# Fitting a nanobody to a TrbG/VirB9 protein

The surface this nanobody covers is a stretch of β-strands and neighboring loops, with greasy side chains lying beside polar and acidic ones. It belongs to a TrbG/VirB9 family P-type conjugative transfer protein from Xylella fastidiosa.

Target sequence: DYVVSGSARWKPVRVYNDGRKTIIEMPSKMQQSEAPALLVVHKDASLFKDDETQMVNYRVQDARYIVDTIFDKAILVSGVGSSQQKVTITRGN

Starting nanobody: QVQLVETGGGSVQAGDSLTLSCAASERNVIIIKLGWYRQVPGKEREPVAALEVFLDKTNYADSVEGRFTISRDNAKNTMYLRMSSLKPEDTAVYYCAANVLIRQGKSWIYWGQGTQVTVSS

The two are predicted to dock like this:
């Protein structure tokens, strides 16, 4: 049900949800120094009434990101400047 | 710590154009959102334009849409606000802001010192 786009080495291998939480499974070889931050995309009705990224609570266990919500779109980001990498996760129909 | 420095403010006449610049002091940060805000004395600071970095989306307040353009030059670590068709109502102190990822699950907003824009009839 999820489409993962992007070319980073740490690109998720599997994304699924159980109706309450979302699990993002990362490659088992991913190093802690490569671990990306998660931003969830929401529509901001109070400012510009358009999509914006927001930080959410999640925990990382054994190369899994455990997110306590279901999202339609999220972005994983790592690195700075010209070495910055982005992977987009979109929930299908 | 990130320092933001605005330049390019000044006095112009209605109908003129002006470009503001905002240079960031630190390159080794992950910037989530960039924005321009403005403040007229005695009023609250209001949003003008924003750039959602990872969505590649720009957003504008209704009062400036079609006249102002926000942009970023990653090589120079600088963002811009190109203001055209300026009106006396655009007179304000303009602030740039950056929402920066500090660590997993936490971000912080850094503000510039402000630059005055004055538009005369």
């Amino acid at each position: 049900d999820y489409v993962v786009s992007g070319s980073a080495r740490w690109k998720p291998v599997r994304v699924y949800n159980d109706g309450r939480k979302t699990i993002i499974e990362m490659p088992s070889k991913m190093q802690q120094s490569e671990a990306p931050a998660l931003l969830v995309v929401h529509k901001d009705a109070s400012l510009f009434k358009d999509d914006e990224t927001q930080m959410v609570n999640y925990r990382v266990q054994d190369a899994r990101y455990i997110v306590d919500t279901i999202f339609d779109k999220a972005i994983l980001v790592s690195g700075v400047g010209s070495s910055q990498q982005k992977v987009t996760i979109t929930r299908g129909n | 710590q990130v320092q933001l420095v605005e330049t390019g403010g000044g006095s112009v006449q209605a109908g003129d154009s002006l470009t503001l610049s905002c240079a960031a002091s630190e390159r080794n940060v992950i910037i989530i959102k960039l924005g321009w805000y403005r403040q007229v004395p005695g009023k609250e600071r209001e949003p003008v334009a924003a750039l959602e970095v990872f969505l590649d989306k720009t957003n504008y307040a209704d009062s400036v849409e079609g006249r102002f353009t926000i942009s970023r030059d990653n090589a120079k670590n600088t963002m811009y606000l190109r203001m055209s068709s300026l009106k006396p109502e655009d007179t304000a102190v303009y602030y740039c802001a950056a929402n920066v990822l500090i660590r997993q699950g936490k971000s912080w907003i850094y503000w510039g010192q402000g630059t005055q824009v004055t538009v005369s009839s």

Residues are numbered sequentially along each chain, not by an antibody scheme, and belong to the nanobody unless marked as the target's. Every structure here is a computed prediction, and every outcome is calculated from its interface, not measured. Each mutant is built on the running best and compared with it.

## 1. G105F

What happens when G105F adds an aromatic ring to CDR3? Predicted affinity increases. Glycine only brushes target M55, whereas phenylalanine rests against target Y58, probably burying more surface. Next door, Q104 trades its packing against target Y58 for a backbone hydrogen bond to it, and also bonds to target Y65. This mutant becomes the running best.

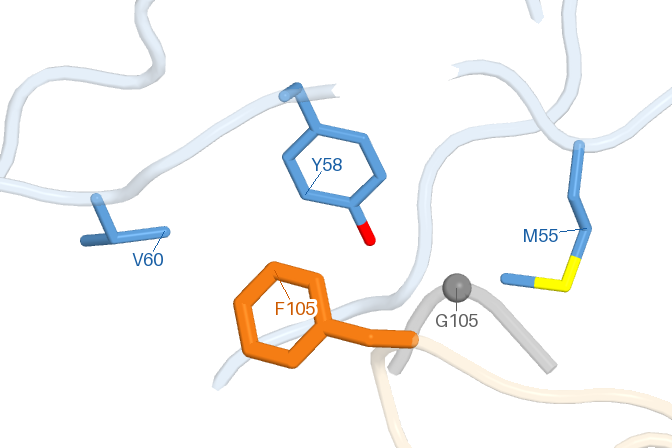
G105F near target M55, Y58 and V60, with the old side chain gray, the new one orange and target residues blue. Only one of the repeated predictions is pictured each time, with dashes for its possible hydrogen bonds; the description keeps to bonds found in a majority of the models.

## 2. Q104V

How does Q104V, one step back along CDR3, fare? It is predicted to bind worse. Glutamine lies against target A37 and hydrogen-bonds to target Y65 and the backbone of target P36. Valine, short and without an amide, retains only the backbone bond to target Y58, which likely explains the loss. Q104 stays.

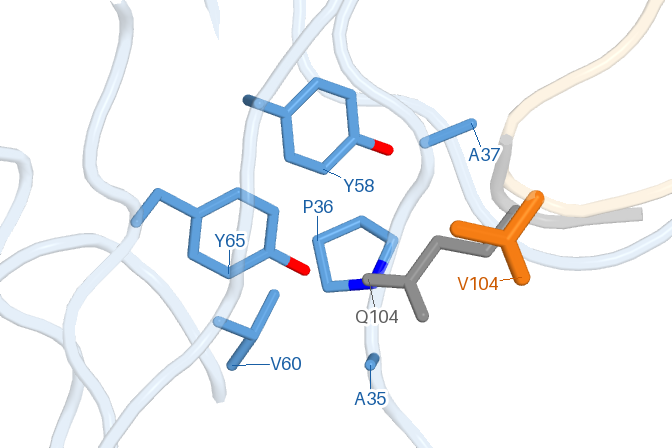
Q104V with target P36, A37, Y58 and Y65.

## 3. L55R, F105V, S107H

What follows from L55R in CDR2 with F105V and S107H in CDR3? The mutant scores far below the running best, and no reliable complex emerges. L55 had nestled among target V41, D51, E52 and T53, F105 had met target Y58, and S107 had scarcely reached target M55. Charging the first or shrinking the second could spoil the fit, but their effects cannot be separated.

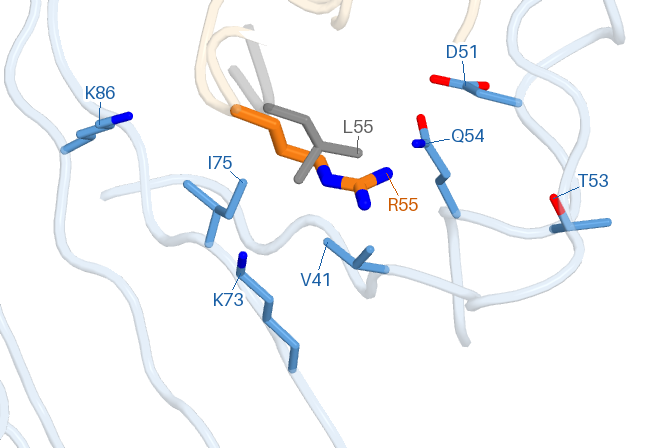
L55R among target V41, D51, T53 and I75.

## 4. K33R, F54L, N99E

And K33R in CDR1, F54L in CDR2 and N99E in CDR3? Together they are predicted to be beneficial. Lysine's salt bridge with target E52 gives way to arginine's hydrogen bond with the backbone of target T53. Leucine touches less than phenylalanine did, but keeps target I75 and V77 and the backbone bond to target K86, while L55 now reaches target I75. Position 99 has no steady contact either way. No single substitution can claim the gain, and all three carry forward.

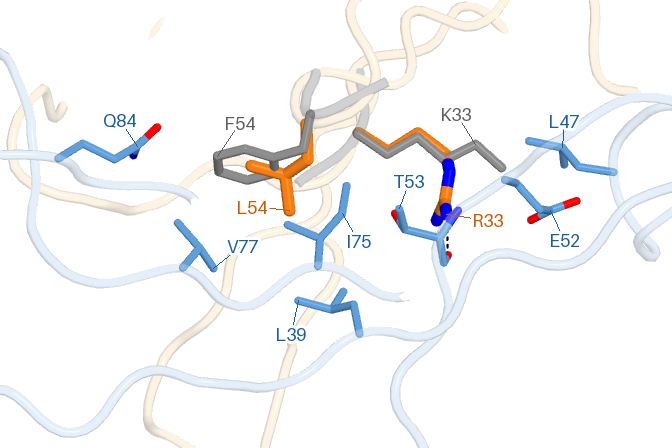
F54L and K33R with target E52, T53, I75 and V77.

## 5. R33T

Where does R33T take CDR1? Predicted affinity decreases sharply. Threonine loses the bond to the target T53 backbone and merely grazes target K49, presumably for lack of reach. New salt bridges appear elsewhere, but Q104 loses its bond to target P36. Arginine is retained.

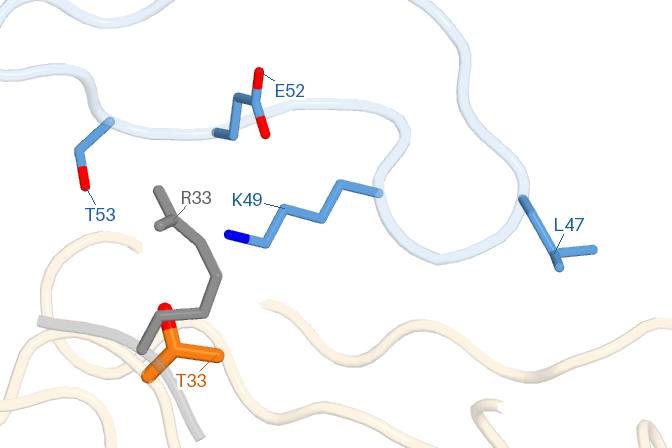
R33T near target K49, E52 and T53.

## 6. K57R, Q104W

What of K57R in CDR2 paired with Q104W in CDR3? The pair is predicted to be harmful. Arginine extends lysine's salt bridging from target D50 to target D51 as well. Tryptophan leans on target A35 but gives up glutamine's bonds to target P36 and Y65. That loss may dominate, as the valine mutant suggests. Neither substitution is kept.

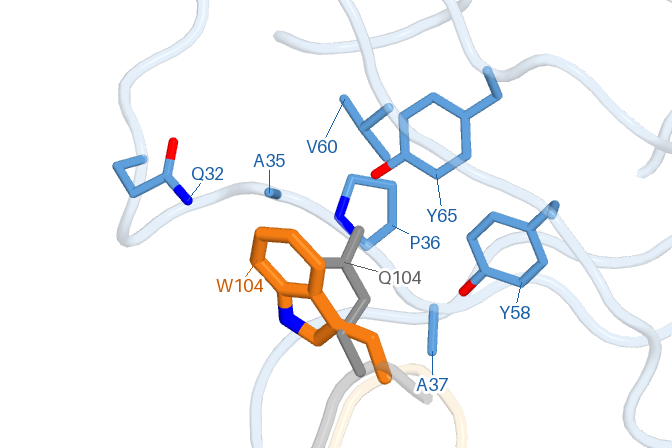
Q104W beside target A35, P36, Y58 and Y65.

## 7. I30V, E52T

How do I30V in CDR1 and E52T in CDR2 compare with the running best? They score far below it. Isoleucine spans target V77, S78 and G79, while valine reaches only target V77. Threonine loses the hydrogen bonds that the nanobody's E52 makes to the side chain and backbone of target T53. Either shortening could be responsible.

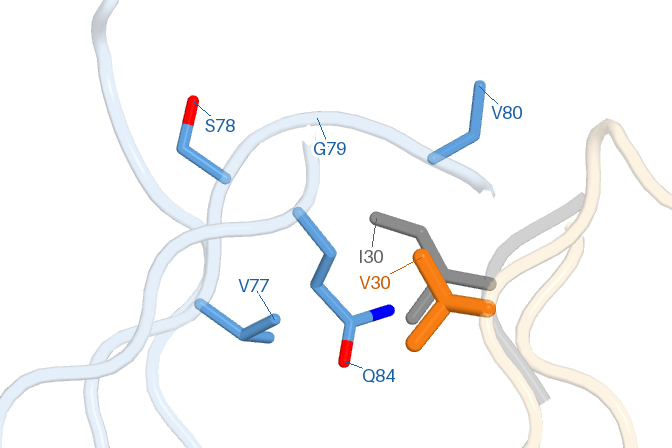
I30V against target V77, S78 and G79.

## 8. E52D, L55F

What do E52D and L55F do to CDR2? The mutant is predicted to bind much worse, with no dependable placement on the target. Aspartate shortens the group bonded to target T53, and phenylalanine may crowd the space leucine fills beside target V41 and I75. Both explanations remain conjecture.

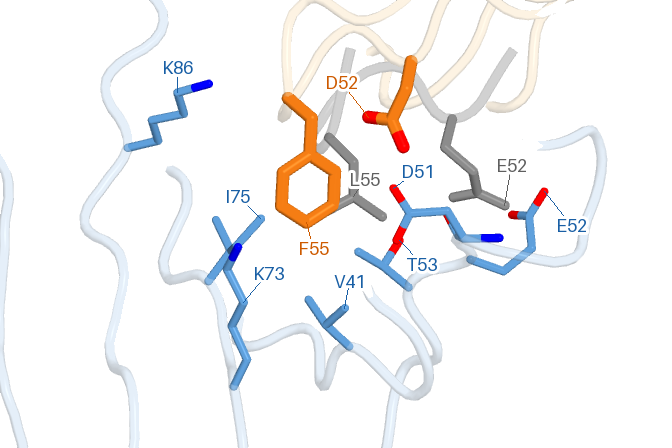
L55F and E52D near target V41, E52, T53 and I75.

## 9. E52D, L54A

Suppose E52D comes with L54A in the same loop: what then? The combination is predicted to be strongly deleterious, and its binding position is uncertain. Besides the shortened acid, alanine would leave little side chain to cover target I75 and V77, though its share of the damage is unknown.

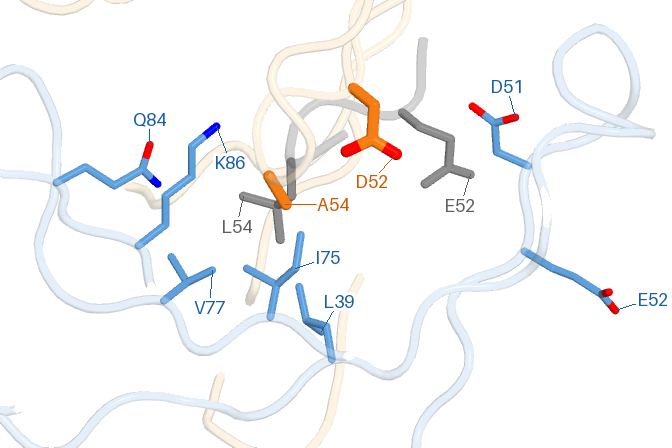
L54A and E52D near target E52, I75, V77 and K86.

## 10. I32Y, L54D, K106R

What comes of I32Y, L54D and K106R, one in each CDR? Predicted affinity falls steeply, and no trustworthy complex forms. Tyrosine adds bulk where I32 meets target L39, and aspartate brings charge to the greasy target I75 and V77. Both are plausible culprits, whereas K106 had hardly touched target M55.

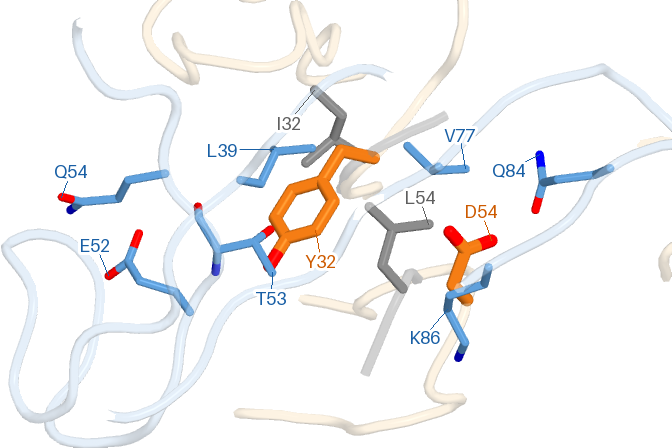
L54D and I32Y, laid onto the earlier design's pose, near target L39, T53 and V77.

## 11. L55S

How does CDR2 respond to L55S alone? The mutant scores far below the running best and cannot be placed with confidence. Small, polar serine probably cannot replace leucine's packing against target V41, I75 and their polar neighbors. With only one substitution, the loss traces to position 55.

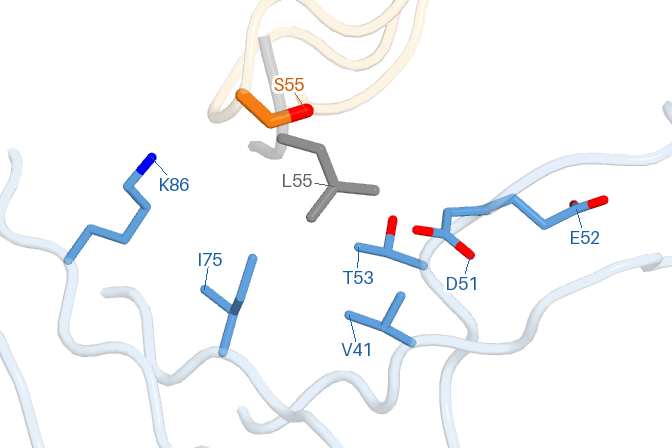
L55S, laid onto the earlier design's pose, among target V41, D51, E52, T53 and I75.

## 12. I32H, R33F, F105L

What about I32H and R33F in CDR1, with F105L in CDR3? The set is predicted to be very harmful. Histidine keeps target L39 and adds a hydrogen bond to target T53, and leucine still meets target Y58. But F33 exchanges arginine's bond to the target T53 backbone for contact with target L47, and Q104 loses target Y65. Those lost bonds may matter more than the gains.

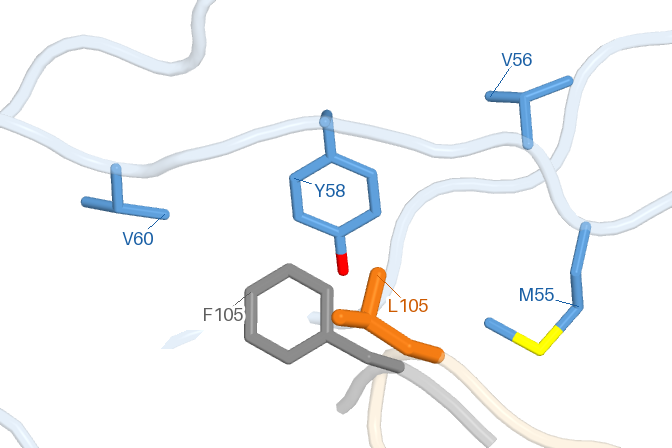
F105L beside target M55, Y58 and V60.

## 13. N28S, R33Q

Which way do N28S and R33Q, both in CDR1, move the design? It is predicted to bind worse. Position 28 only skims target V80 with either residue. Glutamine at 33 loses the bond to the target T53 backbone and barely reaches target E52, making it the likelier cause.

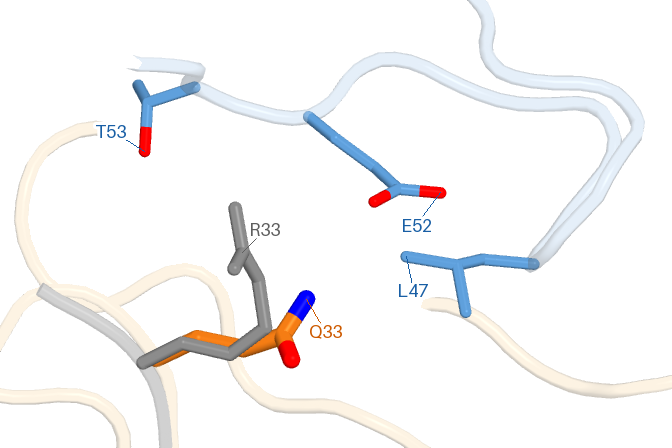
R33Q with target L47, E52 and T53.

## 14. L54M

What does L54M do in CDR2? It is predicted to be neutral. Methionine, like leucine, covers target I75 and V77 and preserves the backbone bond to target K86. A hydrophobic chain of similar size seems to serve equally well, and the running best keeps leucine.

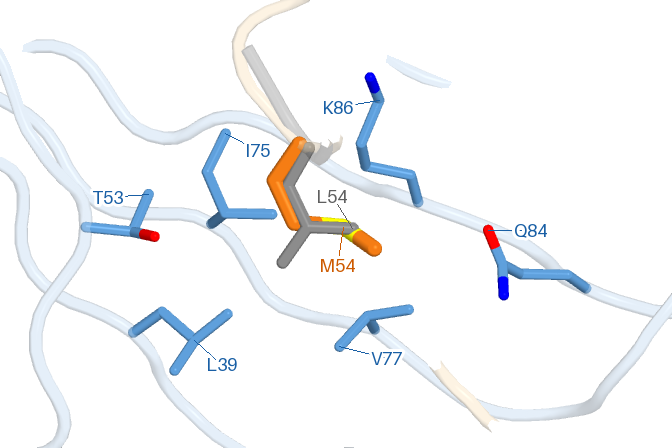
L54M with target I75, V77 and K86.

## 15. E52D

What is the effect of E52D by itself in CDR2? Predicted affinity decreases greatly. Aspartate keeps the hydrogen bonds to target T53 and withdraws from the like-charged target E52, so the contacts explain the drop poorly. K57 slips off target D51 and framework P47 off target L47, hinting at a shifted fit. This substitution could also account for much of the loss in mutants 8 and 9.

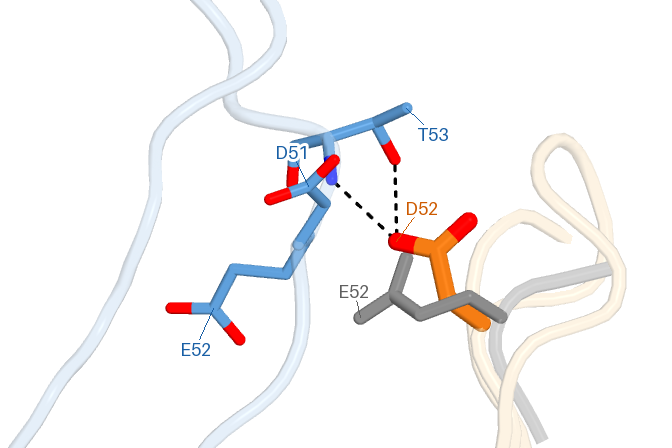
E52D beside target D51, E52 and T53.

## 16. V29M, K106A

How do V29M in CDR1 and K106A in CDR3 fare? The pair is predicted to be helpful. Before and after, position 29 only grazes target V80, and position 106 target M55. R33 now lies against target E52, while L55 leaves it. These small shifts do not clearly explain the gain, but both substitutions join the running best.

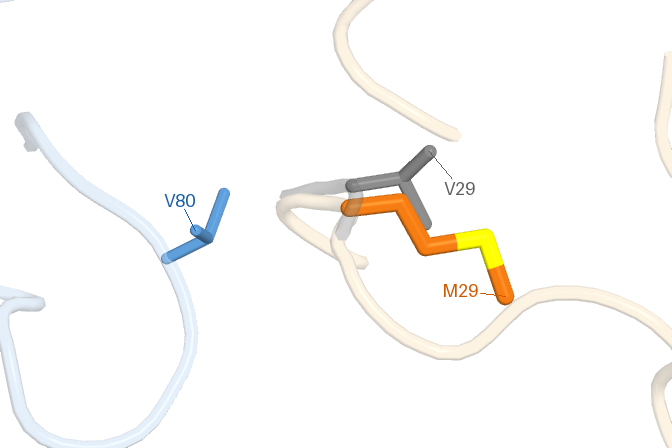
V29M near target V80.

## 17. I30Y, I32P, L54D

What results from I30Y and I32P in CDR1, with L54D in CDR2? The mutant is predicted to bind far worse, without a credible bound arrangement. The original side chains together cover target L39, I75 and V77 through G79. A bulky ring, a backbone constraint and a charge could each disrupt that packing.

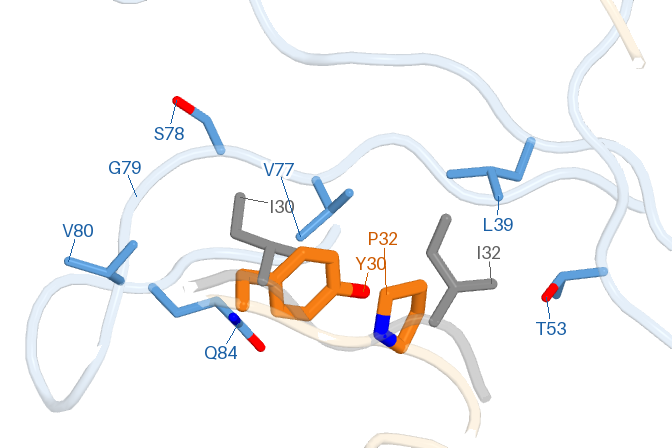
I30Y and I32P, laid onto the earlier design's pose, near target L39, V77, S78 and G79.

## 18. Q104P

Where does Q104P leave CDR3? The mutant scores below the running best. Proline has neither a side-chain amide nor a backbone NH, and the bonds to target P36, Y58 and Y65 disappear. As with valine and tryptophan, lost hydrogen bonding is the likely cost.

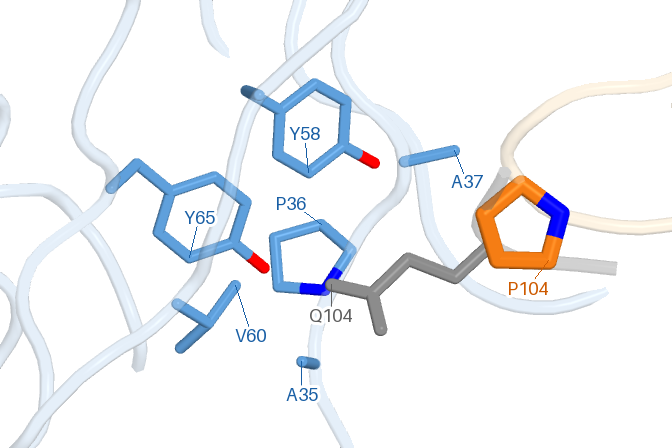
Q104P with target P36, A37, Y58 and Y65.

## 19. L54N

How does L54N play out in CDR2? It is predicted to be highly deleterious. Asparagine touches target I75 and K86 but loses target L39 and V77 and leucine's backbone bond to target K86. I30 and I32 shed contacts too. Since asparagine is close to leucine in size, polarity is the probable problem.

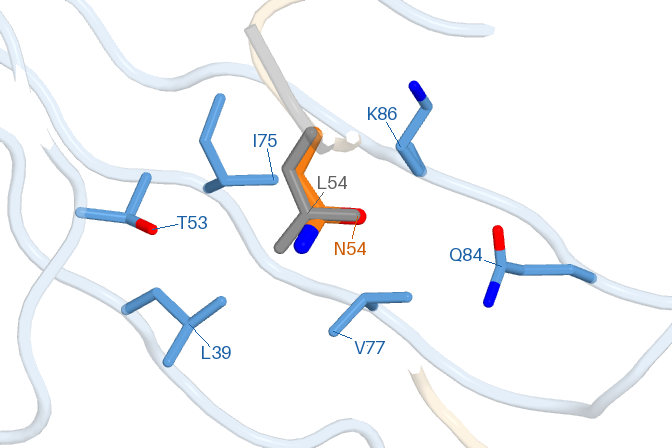
L54N among target L39, I75, V77 and K86.

## What the target wants

The best design is mutant 16, which carries V29M, K33R, F54L, N99E, G105F and K106A and is predicted to bind far better than the start.

Final nanobody: QVQLVETGGGSVQAGDSLTLSCAASERNMIIIRLGWYRQVPGKEREPVAALEVLLDKTNYADSVEGRFTISRDNAKNTMYLRMSSLKPEDTAVYYCAAEVLIRQFASWIYWGQGTQVTVSS

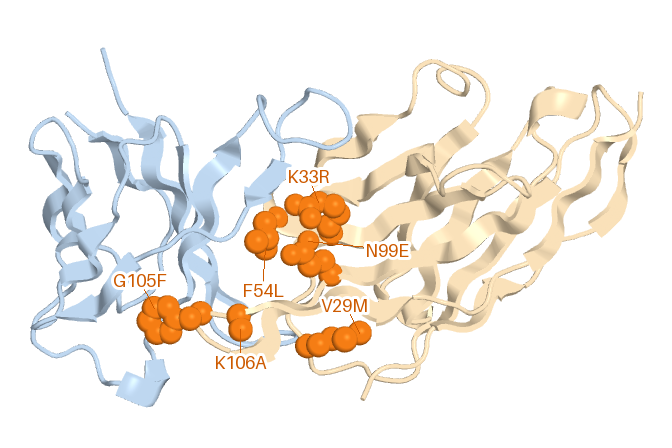
The final complex, with the target pale blue, the nanobody pale orange and side chains that differ from the start as orange spheres.

The predictions favor hydrophobic side chains over target L39, V41, I75 and V77: leucine or methionine at 54, leucine at 55, and isoleucines at 30 and 32, though those two were never changed alone. Framework P47, A50 and N59 rest on target F48, but went untested.

Along the target's acidic stretch, they favor a long basic residue at 33, where arginine bonds to the target T53 backbone and finally forms a salt bridge with target E52. They also favor glutamate at 52, despite the nearby like charge, while K57 pairs with target D50. In CDR3, they favor glutamine at 104 for its bonds to target P36, Y58 and Y65, and phenylalanine at 105 against target Y58.

The changes to avoid, by these predictions, are polar residues at 54 or 55, a shorter side chain at 52, an uncharged one at 33, and loss of the amide at 104.